# Mutating a helical minibinder against a Bacillales PIN domain

The target was a PIN domain-containing protein from Bacillales, possibly one domain of a larger chain. Its site was a mostly helical surface, with hydrophobic residues bordered by charged ones.

Target sequence: MDNHLNVQDAIFLDETALAALMNPEDPHYAKARSLFLDLHDLERNYITTNSIIFDLHEWLRNEYSYQQAEYFLNAIDKAVSKSKLALVSSGPELEGESRRLLMDRPELRFSLGEAFTAVTMSYYQVKRIFTFNRNFMMLANLDKDIRIIPSN

Starting 64-residue minibinder: KLTKAERARRRAELERLRDEAYDAWQRAKRRLREEGGSEDDVQDALNVLFYFIFKVMNFVFSGE

Structure prediction before any mutation:
Amino acid sequence: MDNHLNVQDAIFLDETALAALMNPEDPHYAKARSLFLDLHDLERNYITTNSIIFDLHEWLRNEYSYQQAEYFLNAIDKAVSKSKLALVSSGPELEGESRRLLMDRPELRFSLGEAFTAVTMSYYQVKRIFTFNRNFMMLANLDKDIRIIPSN
Amino acid sequence: KLTKAERARRRAELERLRDEAYDAWQRAKRRLREEGGSEDDVQDALNVLFYFIFKVMNFVFSGE
């Protein structure tokens, strides 16, 4: 089934990047806002997962308000409708590959969620990830062509 | 639909307003902690800041 994704040259947005963009108390807020606008100027498209969106909606509702979580969901829906953001849903294949990655490469010390991100990026051949999670530096051990944004 | 130049001006204006709202929120928090400010003032500034955070996100994600 065609998932309506055009993910060539896309940038994966993980939960730390999205949280930094939305949470003005996040230590990465200032850097995230600048980077996100730079990426927009390059006319990049984005990819993330449904589970990341679900977690962020719950977090905003709990930490700020139901209305702020609703605004977030509306922004995501608009990005999807304009084909600027692709949402990947979990399914048996990617979930199975994620668990296999944890079993085969325990030295990377990924969480299941981090493994799912890595497998999703591999499946869609996404080489760029916008993240403040330092564990993703280990992605270079899986694919030397991966680029972490910011590169620090 | 906006032209590239119009999009750039709109982006810059939204970014400026968001940055001003962020600074106002920081000032309100400092007043609450150090000068007897009010929690209502901090919340009001935060609401304005969130309004512009999501306006910038909508602008970026809409492709306008």
């Amino acid at each position: 089934m065609d998932n309506h994704l055009n993910v060539q040259d896309a940038i994966f947005l993980d939960e730390t990047a999205l949280a930094a963009l939305m949470n003005p108390e996040d230590p990465h807020y200032a850097k995230a806002r600048s980077l996100f606008l730079d990426l927009h100027d390059l006319e990049r498209n984005y990819i993330t997962t449904n589970s990341i969106i679900f977690d962020l909606h719950e977090w905003l509702r709990n930490e700020y308000s139901y209305q702020q979580a609703e605004y977030f969901l509306n922004a995501i829906d608009k990005a999807v409708s304009k084909s600027k953001l692709a949402l990947v849903s979990s399914g048996p294949e990617l979930e199975g590959e994620s668990r296999r990655l944890l079993m085969d490469r325990p030295e990377l010390r990924f969480s299941l969620g981090e493994a799912f991100t890595a497998v999703t990026m591999s499946y869609y051949q996404v080489k760029r990830i916008f993240t403040f999670n330092r564990n993703f530096m280990m992605l270079a051990n899986l694919d030397k062509d991966i680029r972490i944004i910011p590169s620090n | 639909k906006l032209t590239k130049a119009e999009r750039a001006r709109r982006r810059a204006e939204l970014e400026r307003l968001r940055d001003e709202a962020y600074d106002a929120w920081q000032r309100a928090k400092r007043r609450l902690r150090e000068e007897g400010g009010s929690e209502d003032d901090v919340q009001d500034a935060l609401n304005v800041l969130f309004y512009f955070i999501f306006k910038v996100m909508n602008f970026v994600f809409s492709g306008e």

All structures and binding outcomes here were estimated computationally, and none was measured.

At the start, the binder's first helix formed salt bridges with target Arg33 and Asp41. Its second helix laid hydrophobic side chains against target residues including Met22, Pro24, Phe36 and Phe72. Each step was compared with the reference, meaning the best design up to that point.

## Step 1: F54Y

F54Y, placed in the starting design, seemed inconsequential for predicted binding. In the second helix, binder Phe54 had rested against target Met22, Tyr71 and Phe72. The more polar tyrosine kept Tyr71 and traded the others for Asn74 and Ala75, apparently an even exchange. Phenylalanine stayed.

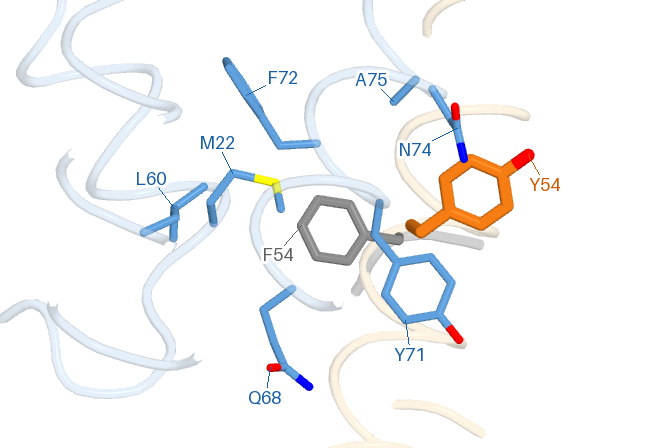
F54Y, with the old side chain gray, the new one orange, and target residues including Met22, Tyr71, Phe72 and Asn74 blue. Here and below, any dashes link polar atoms that lie close in one sampled model; the text goes by what most predictions agree on, which may be fewer bonds.

## Step 2: K4Q

K4Q was predicted to be probably indistinguishable from the reference. Binder Lys4, early in the first helix, only grazed target Glu43, and glutamine found no lasting partner, so little seemed at stake. It was not kept.

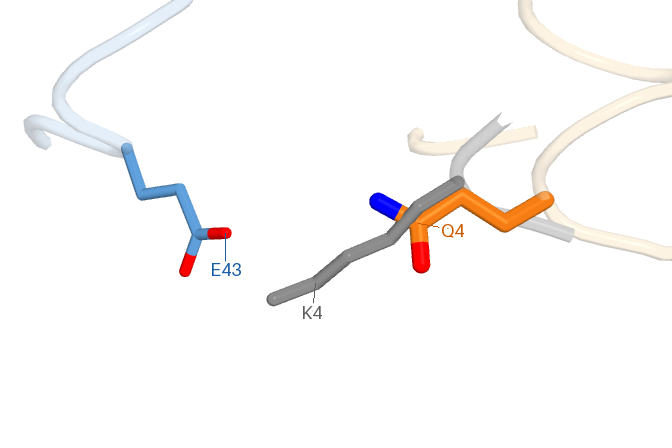
K4Q with target Glu43.

## Step 3: L46D/F59S

With L46D/F59S, the binder was expected to bind less readily. In the second helix, binder Leu46 had touched target Tyr64, and binder Phe59 had touched target His40. Replacing both with small polar residues plausibly cost hydrophobic contact, but the mutant could not be placed reliably, and neither mutation could be blamed alone. Both were dropped.

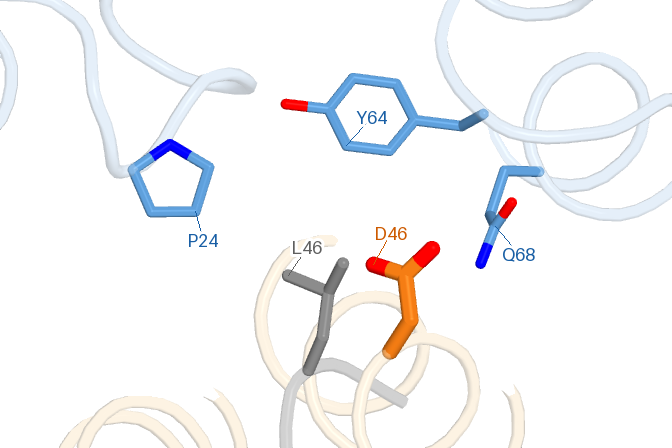
L46D with target Pro24, Tyr64 and Gln68.

## Step 4: S62A

S62A came out as a neutral change in the modelling. Binder Ser62, at the end of the second helix, lay against target Lys78, while alanine touched both Lys78 and Lys82. The hydroxyl appeared dispensable, but the reference stood.

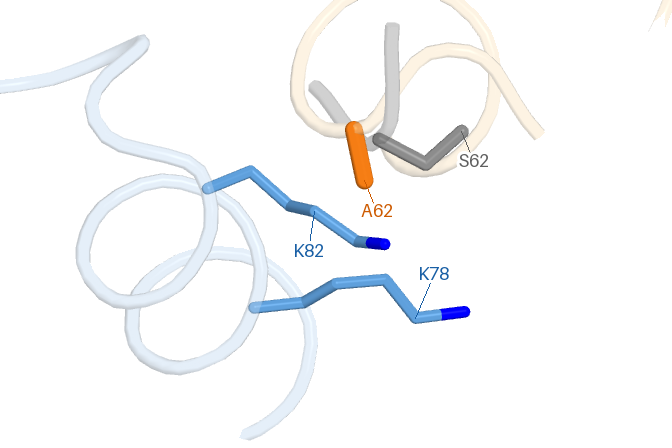
S62A with target Lys78 and Lys82.

## Step 5: F59I

F59I appeared to make no difference to computed binding and was not adopted. The ring of binder Phe59 had leaned on target His40, which isoleucine hardly reached. That suggested the ring contact contributed little.

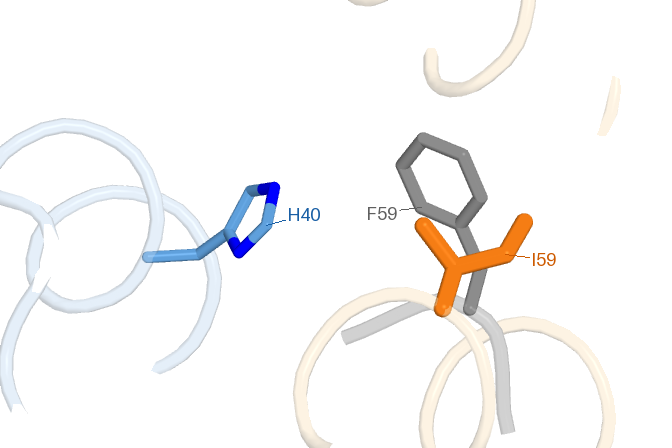
F59I with target His40.

## Step 6: F50E/S62K

F50E/S62K was modelled as probably looser than the reference. Binder Phe50, in the second helix, had contacted target Tyr64 and Gln68. Glutamate there may have buried a charge, while lysine at binder position 62 may have repelled target Lys78. Without a trustworthy model of the complex, both ideas remained guesses. The pair was discarded.

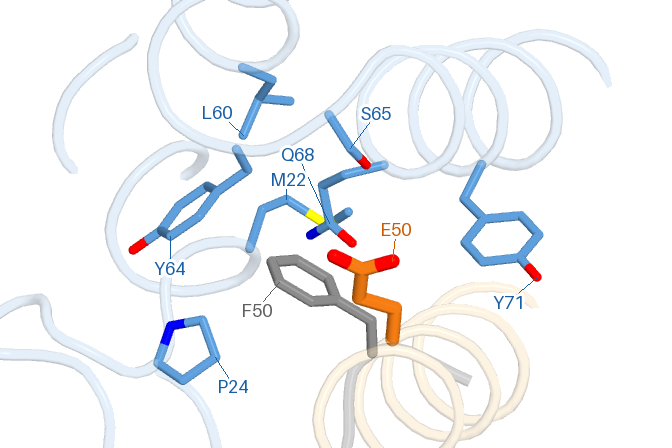
F50E with target residues including Met22, Pro24, Tyr64 and Gln68.

## Step 7: S62T/G63D

After S62T/G63D, the binder was predicted to bind more readily. Binder Thr62 kept the contact with target Lys78 and added Lys82. In the binder's terminal loop, Gly63 had lacked a steady partner, whereas Asp63 hydrogen-bonded to target His40. Among other changes, binder Met57 gained target Phe72.

The hydrogen bond was a tempting explanation, since alanine at position 62 had reached both lysines without benefit, but neither mutation was tested alone. Both entered the reference.

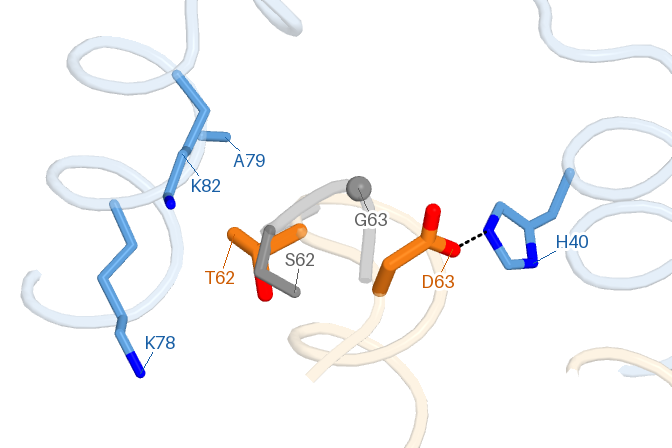
S62T/G63D with target His40, Lys78, Ala79 and Lys82.

## Step 8: F54L

The computed verdict on F54L was neutral. Of the three target partners of binder Phe54, leucine retained only Tyr71. New contacts, from binder Phe50 to target Met22 and from binder Trp25 to target Tyr64, may have compensated for the smaller side chain. The reference was unchanged.

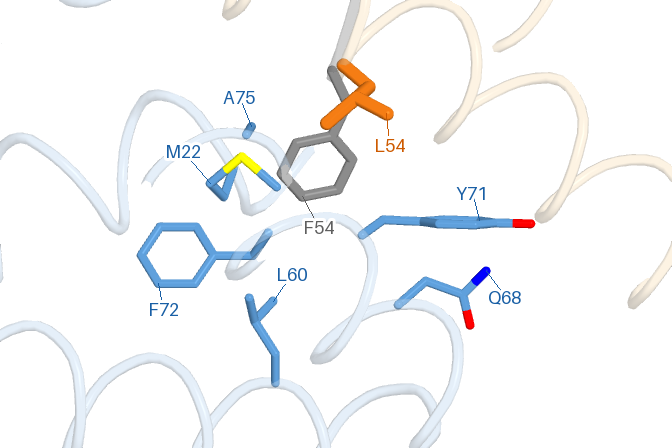
F54L with target residues including Met22, Tyr71 and Phe72.

## Step 9: R18T

R18T, placed in the reference, seemed strongly favorable to predicted binding. In the first helix, binder Arg18 had hydrogen-bonded to target Tyr29, but it also pressed its positive charge close to target Arg33. The short, neutral threonine only brushed those two residues.

Relief of that repulsion was the likeliest reason, evidently worth more than the lost contacts. Elsewhere, binder Arg11 gained a hydrogen bond to the backbone of target Leu37, while binder Val56 lost touch with that residue. R18T was carried forward.

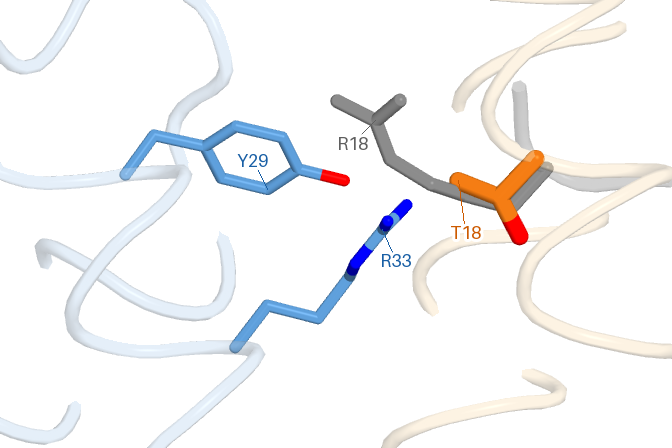
R18T with target Tyr29 and Arg33.

## Step 10: V60I

In predicted affinity, V60I was probably no different from the reference. Binder Val60, in the second helix, sat against target Phe36 and Leu37 and made a backbone hydrogen bond to His40. Isoleucine preserved these and reached target Leu21, but binder Met57 lost that same partner, perhaps cancelling the gain. Valine stayed.

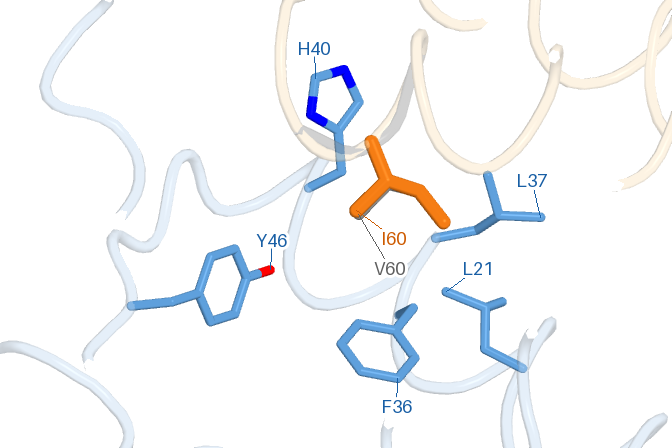
V60I with target residues including Leu21, Phe36, Leu37 and His40.

## Step 11: E64D

Carrying E64D, the binder was expected to bind as before. Its terminal Glu64 had formed a salt bridge with target Lys82, whereas the shorter aspartate merely skimmed target Lys78. Exposed ion pairs on flexible ends often contribute little, which would fit here. Glutamate was retained.

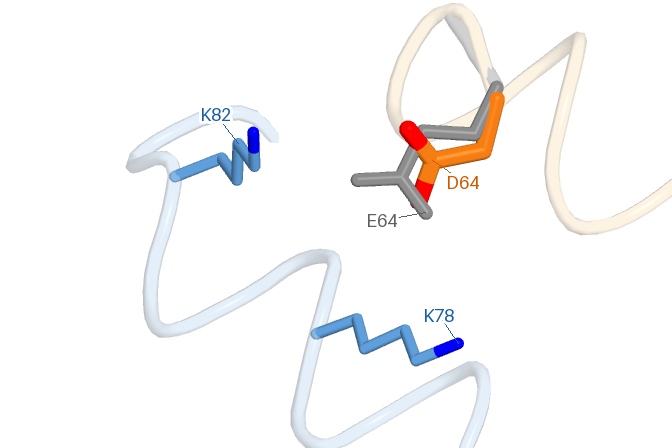
E64D with target Lys78 and Lys82.

## Step 12: F50M

F50M amounted to a predicted improvement. Binder Met50 kept target Pro24 and Tyr64 but gave up Gln68. Its neighbors also adjusted: binder Phe54, Val56 and Met57 gained target Leu60, Leu37 and Tyr71, respectively.

Some contacts disappeared, including a salt bridge from binder Lys29 to target Glu25. Still, flexible methionine may have let the second helix settle better than a rigid ring did. It joined the reference.

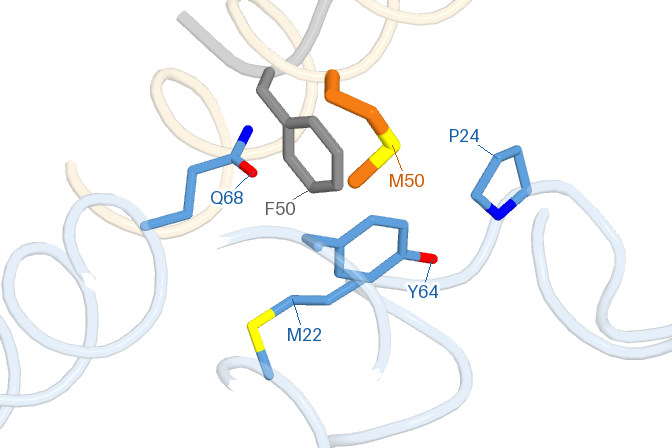
F50M with target Met22, Pro24, Tyr64 and Gln68.

## Step 13: F61Q/T62E

F61Q/T62E looked highly unfavorable to modelled binding. Near the end of the second helix, binder Phe61 had occupied a hydrophobic pocket of target Leu13, Leu18, Tyr46 and Ala79. Binder Thr62 had touched target Ala75 and Lys78, with a backbone hydrogen bond to Lys82.

Neither replacement held a stable contact. Emptying the pocket was a plausible cause, although the two mutations were not separated. Both were rejected.

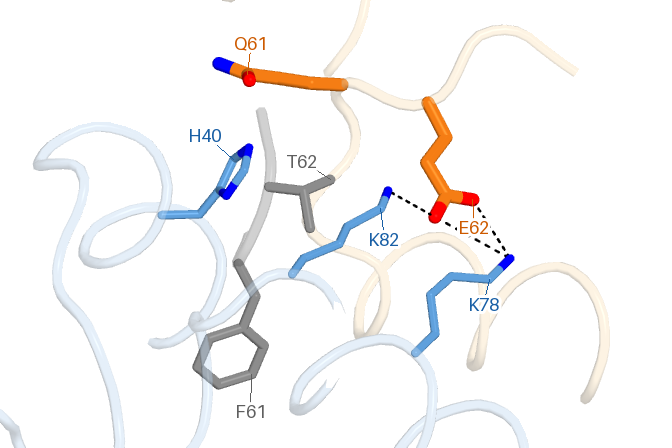
F61Q/T62E, with the old binder overlaid on the new pose, beside target His40, Lys78 and Lys82.

## Step 14: V56A

V56A was computed to be probably much looser than the reference. Binder Val56, in the second helix, had rested on target Leu37, while alanine made no steady contact. Binder Ile53 also lost target Met22, and binder Met57 lost target Tyr71 and Phe72.

The Leu37 contact alone did not explain this, since it had vanished harmlessly in step 9. Valine's bulk may instead have helped seat the surrounding helix. It stayed.

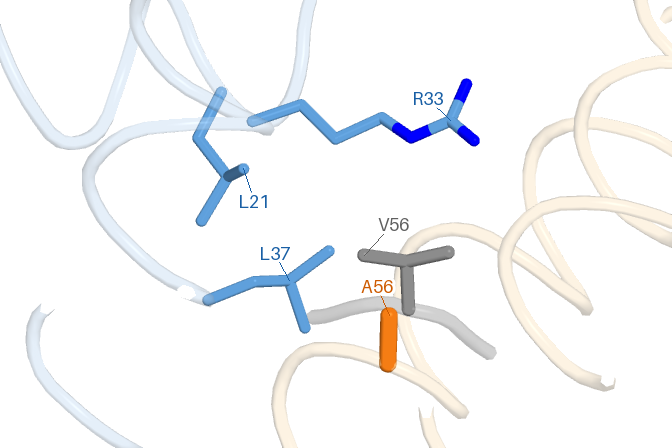
V56A with target Leu21, Arg33 and Leu37.

## Step 15: T18Q/M57L

With T18Q/M57L, the binder was predicted to bind about as readily as before. Binder Gln18 hydrogen-bonded to target Tyr29 and Arg33 without restoring a positive charge. In the second helix, binder Leu57 kept target Met22 and Phe72 but lost methionine's reach to Leu21, Tyr71 and Ala75. The effects may have cancelled, or both may have been small. Neither mutation was kept.

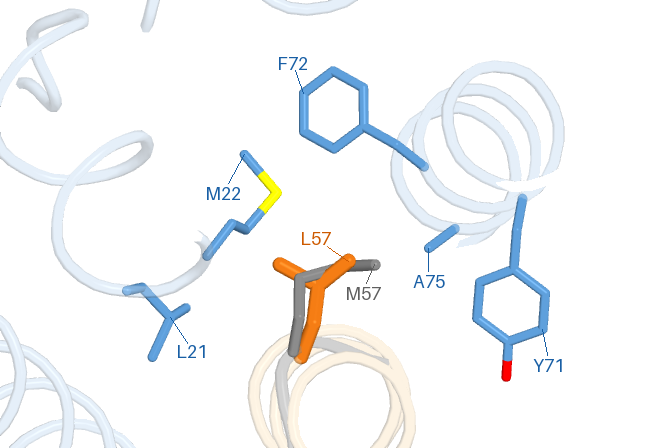
M57L with target Leu21, Met22, Tyr71, Phe72 and Ala75.

## Step 16: E15R

E15R was a predicted setback. Like binder Glu15 in the first helix, arginine touched target Leu37, and it added a salt bridge to Asp38. However, binder Arg11 lost its own bridge to target Asp38 and its hydrogen bond to the Leu37 backbone, while binder Lys1 lost target Glu43. The two arginines, one turn apart, may have competed for one carboxylate. The mutation was dropped.

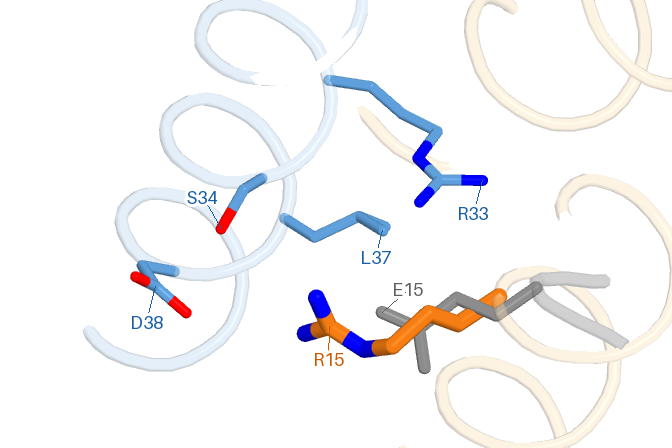
E15R with target Arg33, Ser34, Leu37 and Asp38.

## Step 17: F59Y

F59Y seemed to leave predicted binding unaffected. Like binder Phe59, tyrosine lay against target Leu37 and His40, though it lacked the backbone hydrogen bond to His40. The added hydroxyl offered no evident advantage, and phenylalanine remained.

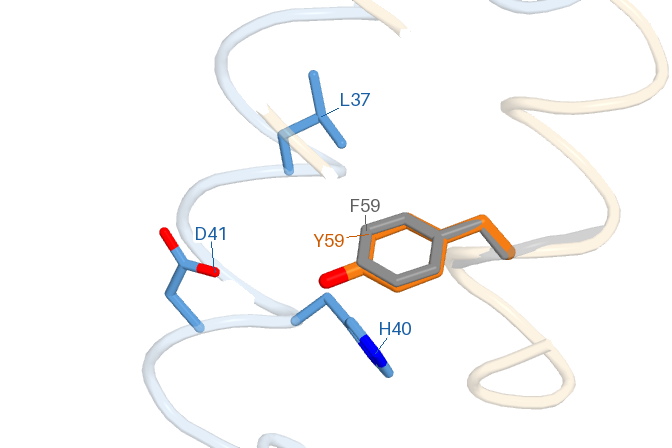
F59Y with target Leu37, His40 and Asp41.

## The resulting design: R18T/F50M/S62T/G63D

The best design was the reference from step 12. It was predicted to bind far better than the start, with a confidently modelled interface.

Final sequence: KLTKAERARRRAELERLTDEAYDAWQRAKRRLREEGGSEDDVQDALNVLMYFIFKVMNFVFTDE

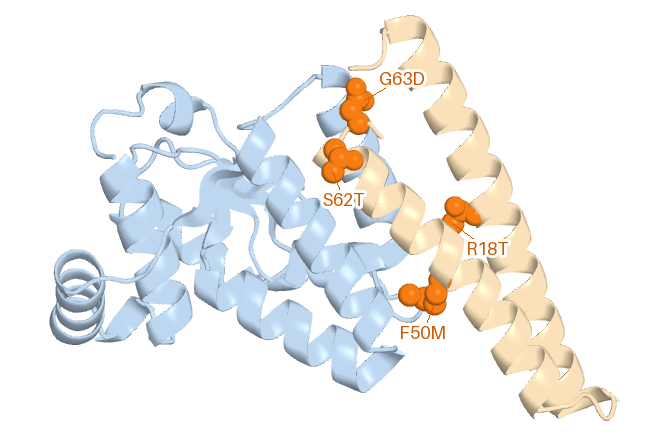
The whole final complex, with the target pale blue, the binder pale orange, and side chains that differ from the start as orange spheres.

## What this target wanted from a binder

The predictions favored a hydrophobic second helix, with methionine over phenylalanine at binder position 50 and valine over alanine at 56. Binder Ile53 and Met57 covered target Met22, and binder Phe61 filled the pocket by target Leu13, although its importance was tested only in a pair. Binder positions 54, 59 and 60 tolerated other hydrophobic or aromatic side chains.

Around that core, the models favored an uncharged residue at binder position 18, facing target Arg33, and Glu15 beside binder Arg11, which paired with target Asp38 and Asp41. They also favored binder Thr62 together with Asp63, meeting target Lys78, Lys82 and His40.

They disfavored arginine at binder positions 15 and 18, shrinking Val56, and the paired mutations that put polar or charged residues into the second helix's hydrophobic face.